# Side-chain substitutions in a minibinder against a restriction endonuclease

The site on this restriction endonuclease poses a problem of mixed chemistry. Aromatic and aliphatic side chains lie among charged groups, hydroxyls and loop backbone, so a binder must cover nonpolar surface without leaving polar atoms short of partners. All structures and binding effects described here are computed, not measured in a laboratory.

Target sequence: MTEITKCLNEWNATIEALGCGKQSILIRKYSTTLNEFLLYPTVSYANKDNYLDSFKNEDIDFVKENTLPKSVDKKYEVKYYAKVEEIIEKSANRIGSLNKYHIWTRDHVSSYLDGNKAKVWLLRVYKLDKPILTKRSNGMVFANTNKKISLSNMKPVISDVEFNKIKEDIIG

Starting 76-residue minibinder: MKVLEVKVIQLSDNEFLVALKLENKYAEVIVKQNDDGSKKIISIKSSNPEEVKKRFEKAKPVVGEFDAEDFEDYFD

Predicted structure:
């Protein structure tokens, strides 16, 4: 029924963590007015020899299995959709309380923030009924998939009960 | 062209000089971040190649701010 093209560009391992419920947040230095978007993978993070240093020890095997998306002719599979449930602000010295809701190390998050306040994006993630292989438009942070993608029959990646517990813990 | 490294110099709250190591040259672009969080290349900076290389060497490594594939379609 509803179709969209708007997507957020993100490291493939992070997308897959969101897609299986290992992660429920993004940590940014900026906010957004967008309420919803597809998740479109980026892969250049894996070009560095030490790319695994960004991820917690307990998540290393997961990241290795999910470093790269399925790819055909520079098209990637789009598998997930996210709604922005809420964005909260957290100081850099308080962000460690959210460590269990993402796969990154404390050092990675700290280096990214570089003392700035975090904008924590709480996402409600859904798995699409079928993955769609497509390219995206040019764009940083946000882009558009070249194909319109149907949201029909998508399913939340975690239960409402699980998500509400996470939301209460993060939001208060 | 494949982008091998991306480094950054922040020019203002919402503008960045992005220094790029490409397969056979160095380049730099100016990127602006919009209020909605999106980023856009607003110009490709034309400079003496020696100056571009020196700025790349002094710029900070990117930590999660930019992806190399964001720039690859802009260079031959």
């Amino acid at each position: 029924m509803t179709e969209i093209t708007k997507c957020l560009n993100e490291w493939n391992a992070t997308i897959e963590a969101l897609g299986c419920g290992k992660q429920s947040i993004l940590i940014r230095k900026y906010s957004t007015t967008l309420n919803e978007f597809l998740l479109y993978p980026t892969v250049s993070y894996a070009n560095k020899d030490n790319y695994l240093d960004s991820f917690k020890n307990e998540d290393i095997d997961f990241v290795k299995e999910n470093t790269l998306p399925k790819s055909v002719d520079k098209k990637y599979e789009v598998k997930y959709y996210a709604k922005v449930e809420e964005i909260i602000e957290k100081s850099a010295n308080r962000i460690g309380s959210l460590n269990k809701y993402h796969i990154w190390t404390r050092d990675h998050v700290s280096s990214y923030l570089d003392g700035n306040k975090a904008k924590v994006w709480l996402l409600r993630v859904y798995k699409l009924d079928k993955p769609i292989l497509t390219k995206r438009s040019n764009g940083m942070v946000f882009a558009n998939t070249n194909k319109k993608i149907s949201l029909s029959n998508m399913k939340p990646v975690i239960s409402d009960v699980e998500f509400n517990k996470i939301k209460e813990d993060i939001i208060g | 062209m494949k982008v091998l490294e991306v480094k950054v110099i922040q020019l203002s709250d919402n503008e960045f000089l992005v220094a790029l190591k490409l397969e056979n040259k160095y380049a730099e672009v100016i990127v602006k971040q919009n209020d909605d969080g999106s980023k856009k290349i607003i110009s490709i900076k034309s400079s003496n190649p020696e100056e571009v290389k020196k700025r790349f060497e002094k710029a900070k490594p990117v930590v999660g701010e930019f992806d190399a594939e964001d720039f690859e379609d802009y260079f031959d």

Residues belong to the binder unless identified as the target's.

## 1. Val31 to Ala, Lys39 to Glu, Phe66 to Leu

All three original residues pack against target Met140, and Lys39 also pairs with its backbone and touches target Val141. As a result of the substitutions, predicted affinity falls sharply, and the starting design is retained.

The binder shifts. Leu66 still meets target Met140, but Ala31 has no stable contact, and Glu39 lies against target Gly139 and Met140 without the backbone hydrogen bond. Thinner nonpolar cover around the methionine may explain the loss.

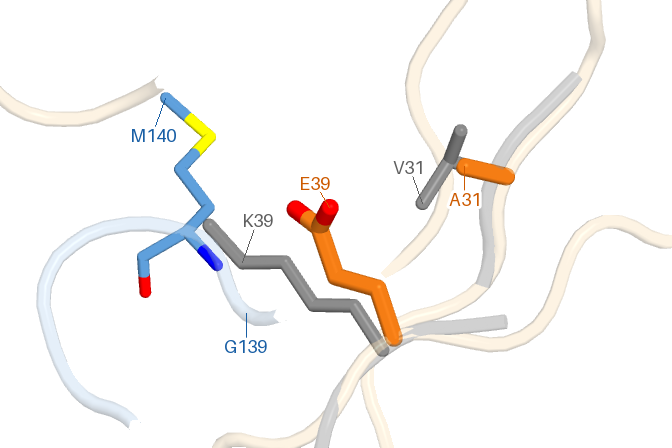
Lys39 to Glu and Val31 to Ala near target Gly139 and Met140, with the old binder overlaid on the new pose (old side chains gray, new ones orange, target residues blue). The close-ups each come from a single predicted structure, whose polar contacts are dashed; some don't hold up in repeat predictions, and the text doesn't count them.

## 2. Val63 to Leu, Glu69 to Gln

Val63 rests on target Ser111 and Tyr112, while Glu69 contacts target Thr42 and hydrogen-bonds to target Val43 and Ser44. Modelled target engagement improves, and this variant becomes the best design so far.

In a shifted pose, Leu63 reaches target Trp11, Ile27, Trp104 and Tyr112, and its backbone hydrogen-bonds to target Arg28. Gln69 only grazes target Arg136, while Glu5 gains a salt bridge to target Lys48. The longer leucine plausibly fills a hydrophobic pocket that valine cannot reach, although its effect is not isolated.

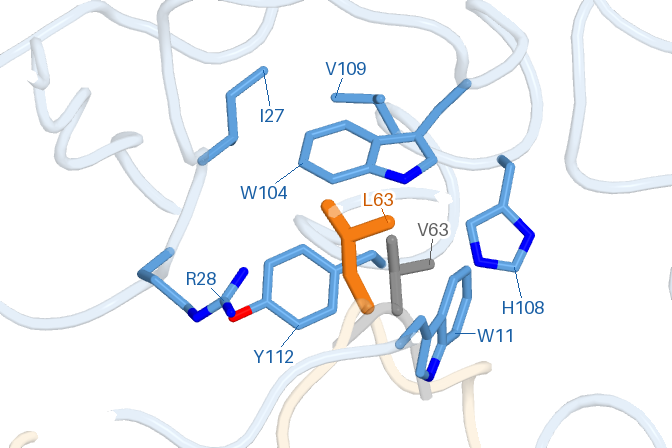
Val63 to Leu among target Trp11, Ile27, Trp104 and Tyr112, with the old binder overlaid on the new pose.

## 3. Glu5 to Asp, Pro49 to Ser, Gln69 to Glu

Glu5 pairs with target Lys48, Pro49 has no stable target contact, and Gln69 is marginal. The combination appears detrimental to predicted binding and is dropped.

Asp5 keeps the salt bridge, Ser49 stays off the target, and Glu69 remains peripheral, so the local contacts do not explain the decline. Elsewhere, Lys39 loses its backbone bond to target Met140, and Glu65 its salt bridge to target Arg28.

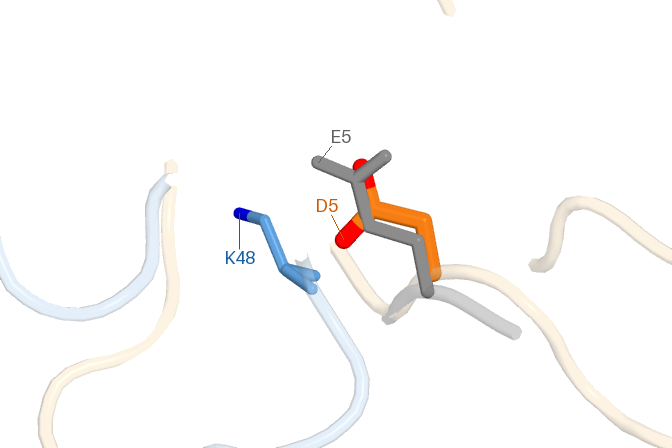
Glu5 to Asp beside target Lys48.

## 4. Leu63 to Arg, Gln69 to Asp

Leu63 occupies the aromatic pocket, and Gln69 brushes target Arg136. Relative to the best design so far, computed affinity decreases steeply, and neither substitution is kept.

The pose moves, leaving Arg63 only skimming target His108, Ser111 and Tyr112. Asp69 hydrogen-bonds to target Val43 and Ser44, but this apparently cannot offset the vacated pocket, where burying a charge would be costly.

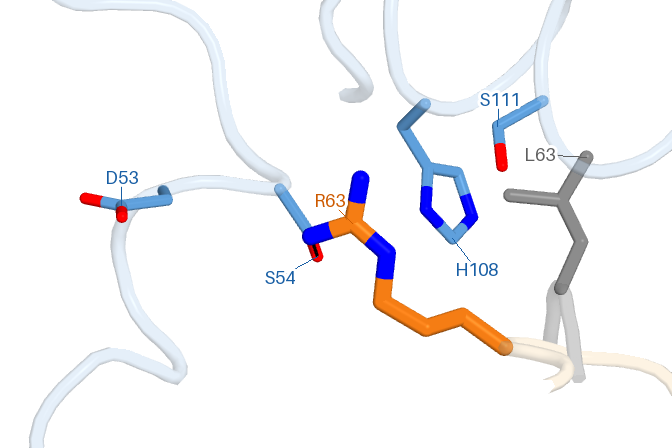
Leu63 to Arg near target His108 and Ser111, with the old binder overlaid on the new pose.

## 5. Leu63 to Tyr, Ala68 to Leu

Leu63 sits in its pocket, while the Ala68 backbone hydrogen-bonds to target Ser44. The pair is predicted to be a major setback and is discarded.

Leu68 keeps that bond and adds packing. Tyr63 contacts target Trp11, His108 and Tyr112 and hydrogen-bonds to target Ser111, but misses target Ile27, Trp104 and the bond to Arg28. Its rigid, hydroxyl-tipped ring probably fits the pocket poorly.

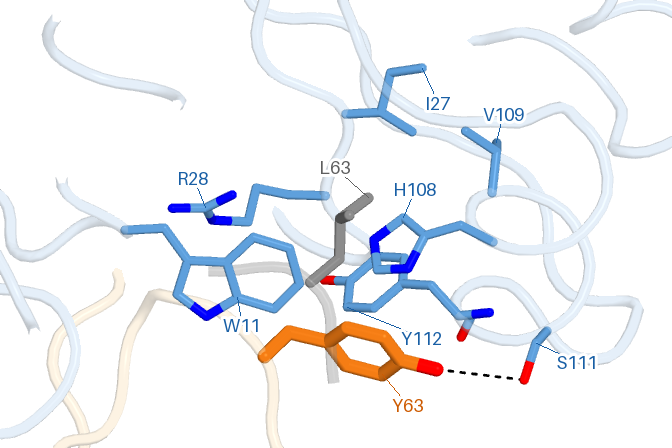
Leu63 to Tyr among target Trp11, His108, Ser111 and Tyr112.

## 6. Asp36 to Tyr, Gly37 to Ile, Leu63 to His

The Asp36 backbone bonds to target Thr32, Gly37 lightly touches the target around Tyr30 and Val141, and Leu63 fills the pocket. Carrying these substitutions, the design is expected to bind far more weakly than the best so far, which stands.

Tyr36 and Ile37 now meet target Lys6, and Lys39 loses its backbone pairing with target Met140. His63 hydrogen-bonds to target Ile27 and His108 and packs against Trp104 and Tyr112, but leaves Trp11. Either a polar ring in the pocket or added bulk at positions 36 and 37 could be responsible.

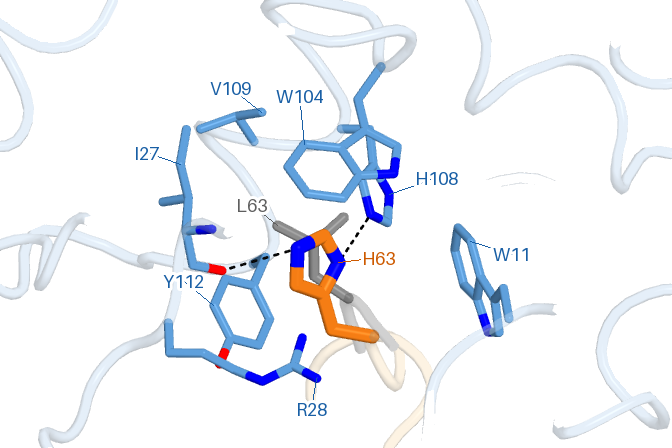
Leu63 to His among target Ile27, Trp104, His108 and Tyr112.

## 7. Pro61 to Ser, Phe66 to Trp

Pro61 lies against target His108 and Ser111, and Phe66 against target Met140. With both replaced, predicted affinity drops markedly, so the variant is set aside.

Ser61 makes only glancing contact. Trp66 still meets target Met140, but Gln33 and Lys39 lose target Tyr30. Proline may be needed to stiffen the loop leading to Leu63, or the larger indole may displace its neighbours.

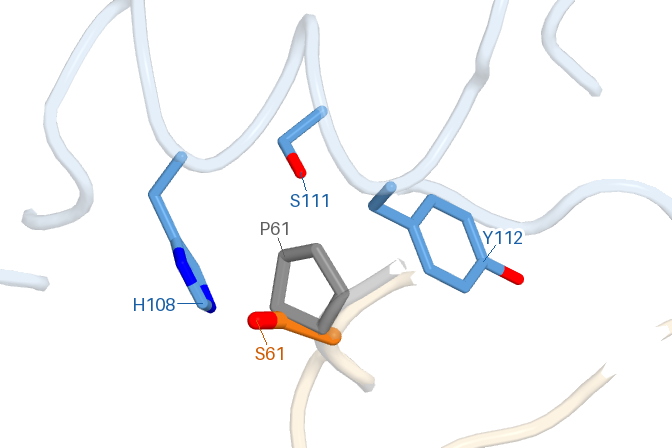
Pro61 to Ser near target His108, Ser111 and Tyr112.

## 8. Glu5 to Asp, Lys39 to Phe, Ser47 to Gly

Glu5 pairs with target Lys48, and Ser47 makes no stable contact. Lys39 lies across target Tyr30, Met140 and Val141, bonding to the methionine's backbone. The modelled effect on target engagement is favorable, making this the best design so far.

Asp5 preserves the salt bridge, and Gly47 stays clear of the target. Phe39 covers the same residues as lysine, without the backbone bond. Phe16 gains contact with target Tyr30, Gln10 with target Lys29, and Gln33 bonds to the backbone of target Ser31. A phenyl ring likely suits this nonpolar patch better than a flexible, charged chain, though the other substitutions may contribute.

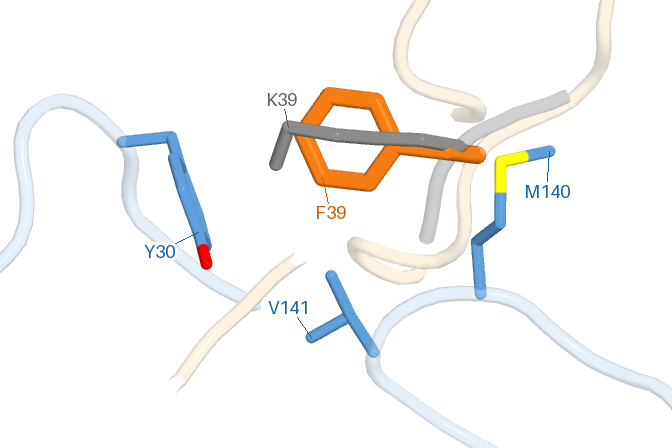
Lys39 to Phe against target Tyr30, Met140 and Val141.

## 9. Phe16 to Glu, Phe39 to Trp, Asp67 to Asn

Phe16 packs against target Lys29 and Tyr30, Phe39 covers the nonpolar patch, and Asp67 touches target Thr42 and hydrogen-bonds to target Ser44. The substitutions appear strongly detrimental to computed binding and are not kept.

Glu16 forms a salt bridge with target Lys29 but gives up Tyr30, and Trp39 loses target Met140. Asn67 trades the bond to target Ser44 for backbone pairing with Met140. Leu63 also leaves target Trp11. The new polar contacts seem not to repay the lost packing.

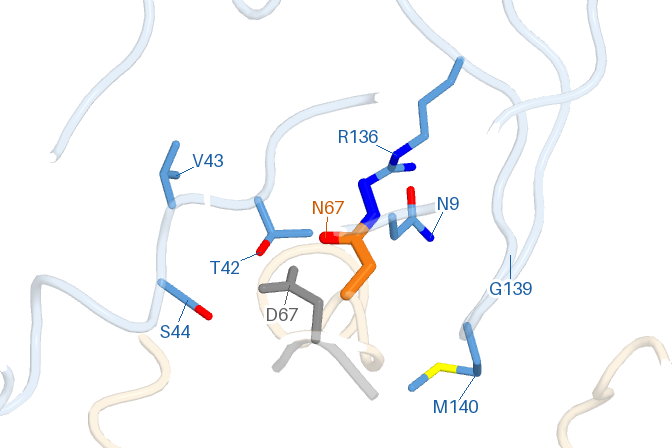
Asp67 to Asn near target Thr42, Ser44, Arg136 and Met140.

## 10. Val31 to Leu, Gln33 to Leu, Asp35 to Glu

Val31 contacts target Met140, Gln33 lies on target Tyr30 and bonds to Ser31, and the Asp35 backbone bonds to target Thr33. Predicted affinity is maintained, and the best design so far is unchanged.

Both leucines preserve the packing. The hydrogen bonds from positions 33 and 35 disappear, while Asp36 gains backbone pairing with target Thr33. Packing may matter more here than any particular bond.

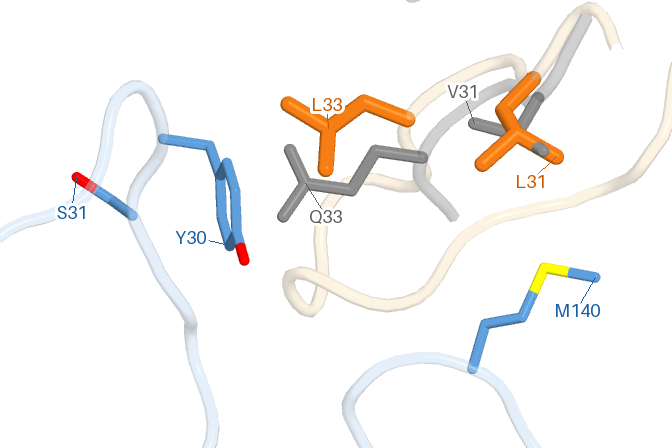
Gln33 to Leu and Val31 to Leu near target Tyr30, Ser31 and Met140.

## 11. Val8 to Ser, Ser38 to Thr

Val8 grazes target Lys29 and Tyr112, and Ser38 grazes target Phe142. The pair is predicted to make little difference and is not adopted.

Ser8 and Thr38 remain marginal, the latter also brushing target Leu34. These rim positions probably bury too little surface for small changes to matter.

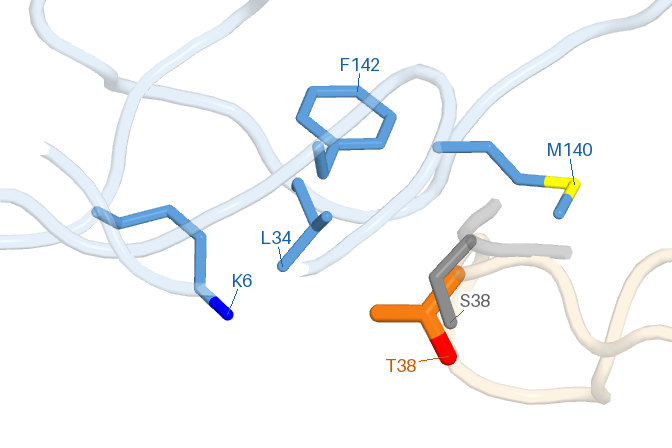
Ser38 to Thr near target Leu34 and Phe142.

## 12. Leu63 to Ile, Ala68 to Ser

Leu63 fills the pocket, and Ala68 now only brushes target Ser44. This variant is expected to bind about as well as the best design so far, which is retained.

Ile63 keeps target Trp104 and Tyr112 and exchanges Trp11 and Ile27 for His108 and Val109, losing the bond to target Arg28. Ser68 hydrogen-bonds to target Ser44. The pocket seems to accept either aliphatic isomer, although the new bond could mask a small cost.

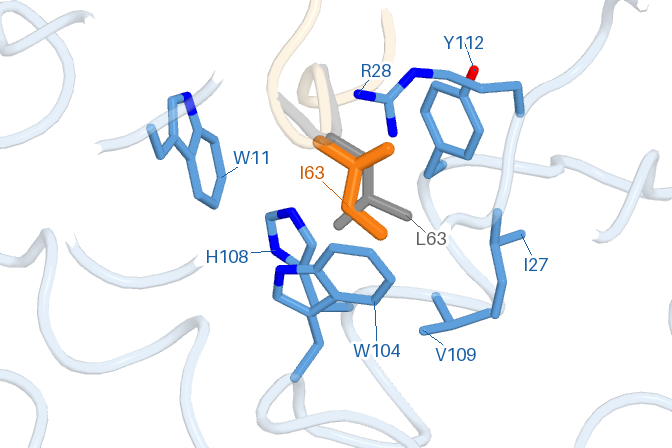
Leu63 to Ile among target Trp104, His108, Val109 and Tyr112.

## 13. Val31 to Leu, Gln69 to Glu

Val31 packs against target Met140, and Gln69 sits loosely by target Ser44. Computed affinity holds, and neither substitution is carried forward.

Leu31 again keeps the methionine contact, while Glu69 only skims target Val43 and Ser44. Position 69 probably lies too far out in this pose for its charge to count.

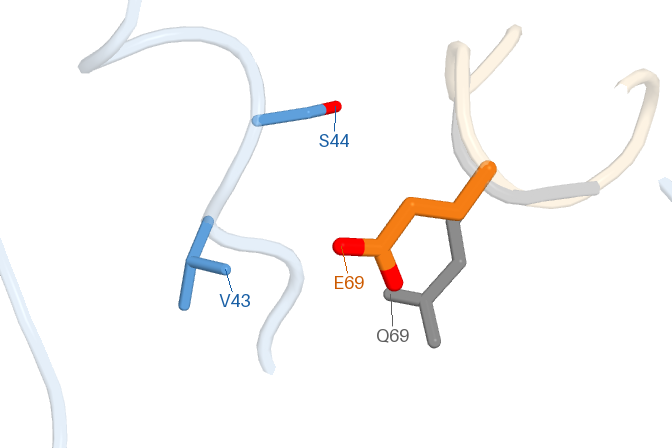
Gln69 to Glu near target Val43 and Ser44.

## 14. Asn34 to Glu, Pro49 to Ser, Gln69 to Glu

Asn34 and Pro49 have no stable target contacts, and Gln69 has only a slight one. Modelled engagement is comparable to that of the best design so far, which stays in place.

Glu34 and Ser49 remain off the target, and Glu69 stays marginal. Each substitution from variant 3 has now appeared in a design with no predicted loss, suggesting that the earlier decline depends on context.

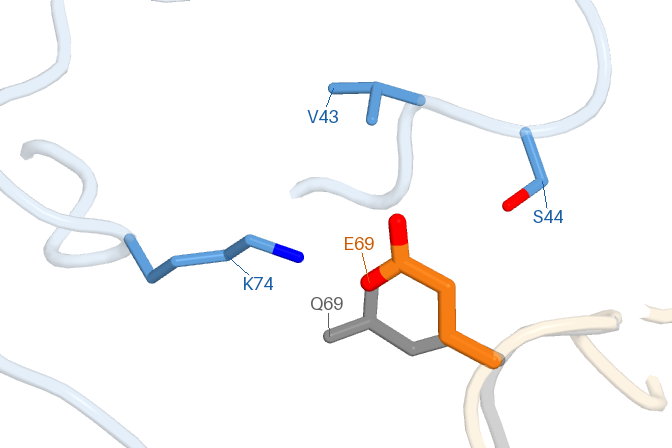
Gln69 to Glu with target Val43, Ser44 and Lys74.

## 15. Ile41 to Pro, Gln69 to Glu

Ile41 packs against target Met140 from a strand, and Gln69 lies near target Ser44. The pair appears inconsequential for predicted binding and is not kept.

Pro41 retains the methionine contact, and Glu69 is again peripheral. Phe39 gains backbone pairing with target Met140, and Tyr74 joins the packing around it. Proline often disrupts strands, but these additions may compensate.

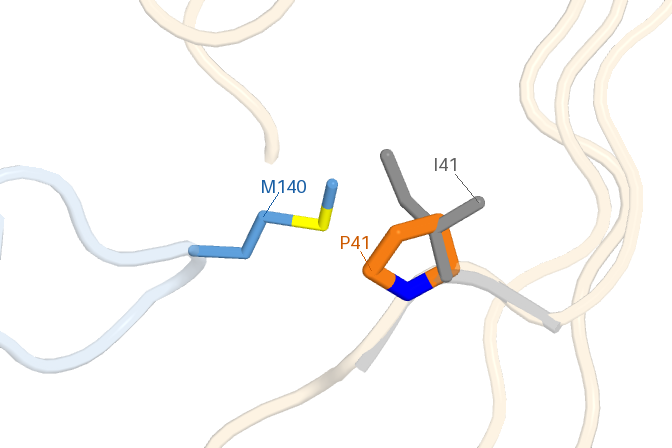
Ile41 to Pro beside target Met140.

## What the target wants from a binder

The best design overall is variant 8, which carries Glu5 to Asp, Lys39 to Phe, Ser47 to Gly, Val63 to Leu and Glu69 to Gln. Its interface is modelled with confidence, and it is predicted to bind far better than the starting design.

Final sequence: MKVLDVKVIQLSDNEFLVALKLENKYAEVIVKQNDDGSFKIISIKSGNPEEVKKRFEKAKPVLGEFDAQDFEDYFD

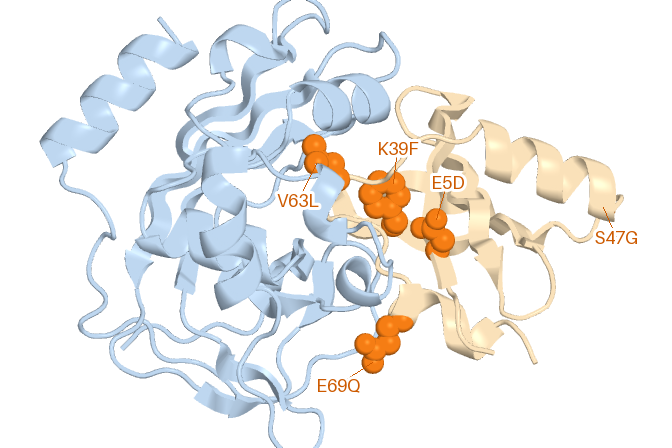
The final complex, with the target pale blue, the binder pale orange and side chains that differ from the start as orange spheres.

The predictions favor two nonpolar anchors, with the caveat that every variant combines substitutions. One is leucine or isoleucine at position 63, in the pocket lined by target Trp11, Ile27, Trp104 and Tyr112, with Pro61 nearby against target His108 and Ser111. The other is Phe39 across target Tyr30, Met140 and Val141. Phe16 adds cover on the tyrosine, while Phe71, Ile41 and valine or leucine at position 31 surround the methionine.

Around these anchors, the modelled interface pairs complementary charges: Asp5 with target Lys48, Lys60 with target Asp114, Glu65 with target Arg28 and Asp70 with target Arg136. Positions 8, 34, 38 and 69 appear tolerant of modest changes.

The predictions argue against arginine, tyrosine or histidine at position 63, and against glutamate or tryptophan at position 39. Replacing Phe16, Pro61 or Phe66, or shrinking Val31, also accompanies large predicted losses. Added hydrogen bonds and salt bridges do not appear to make up for disturbing either anchor.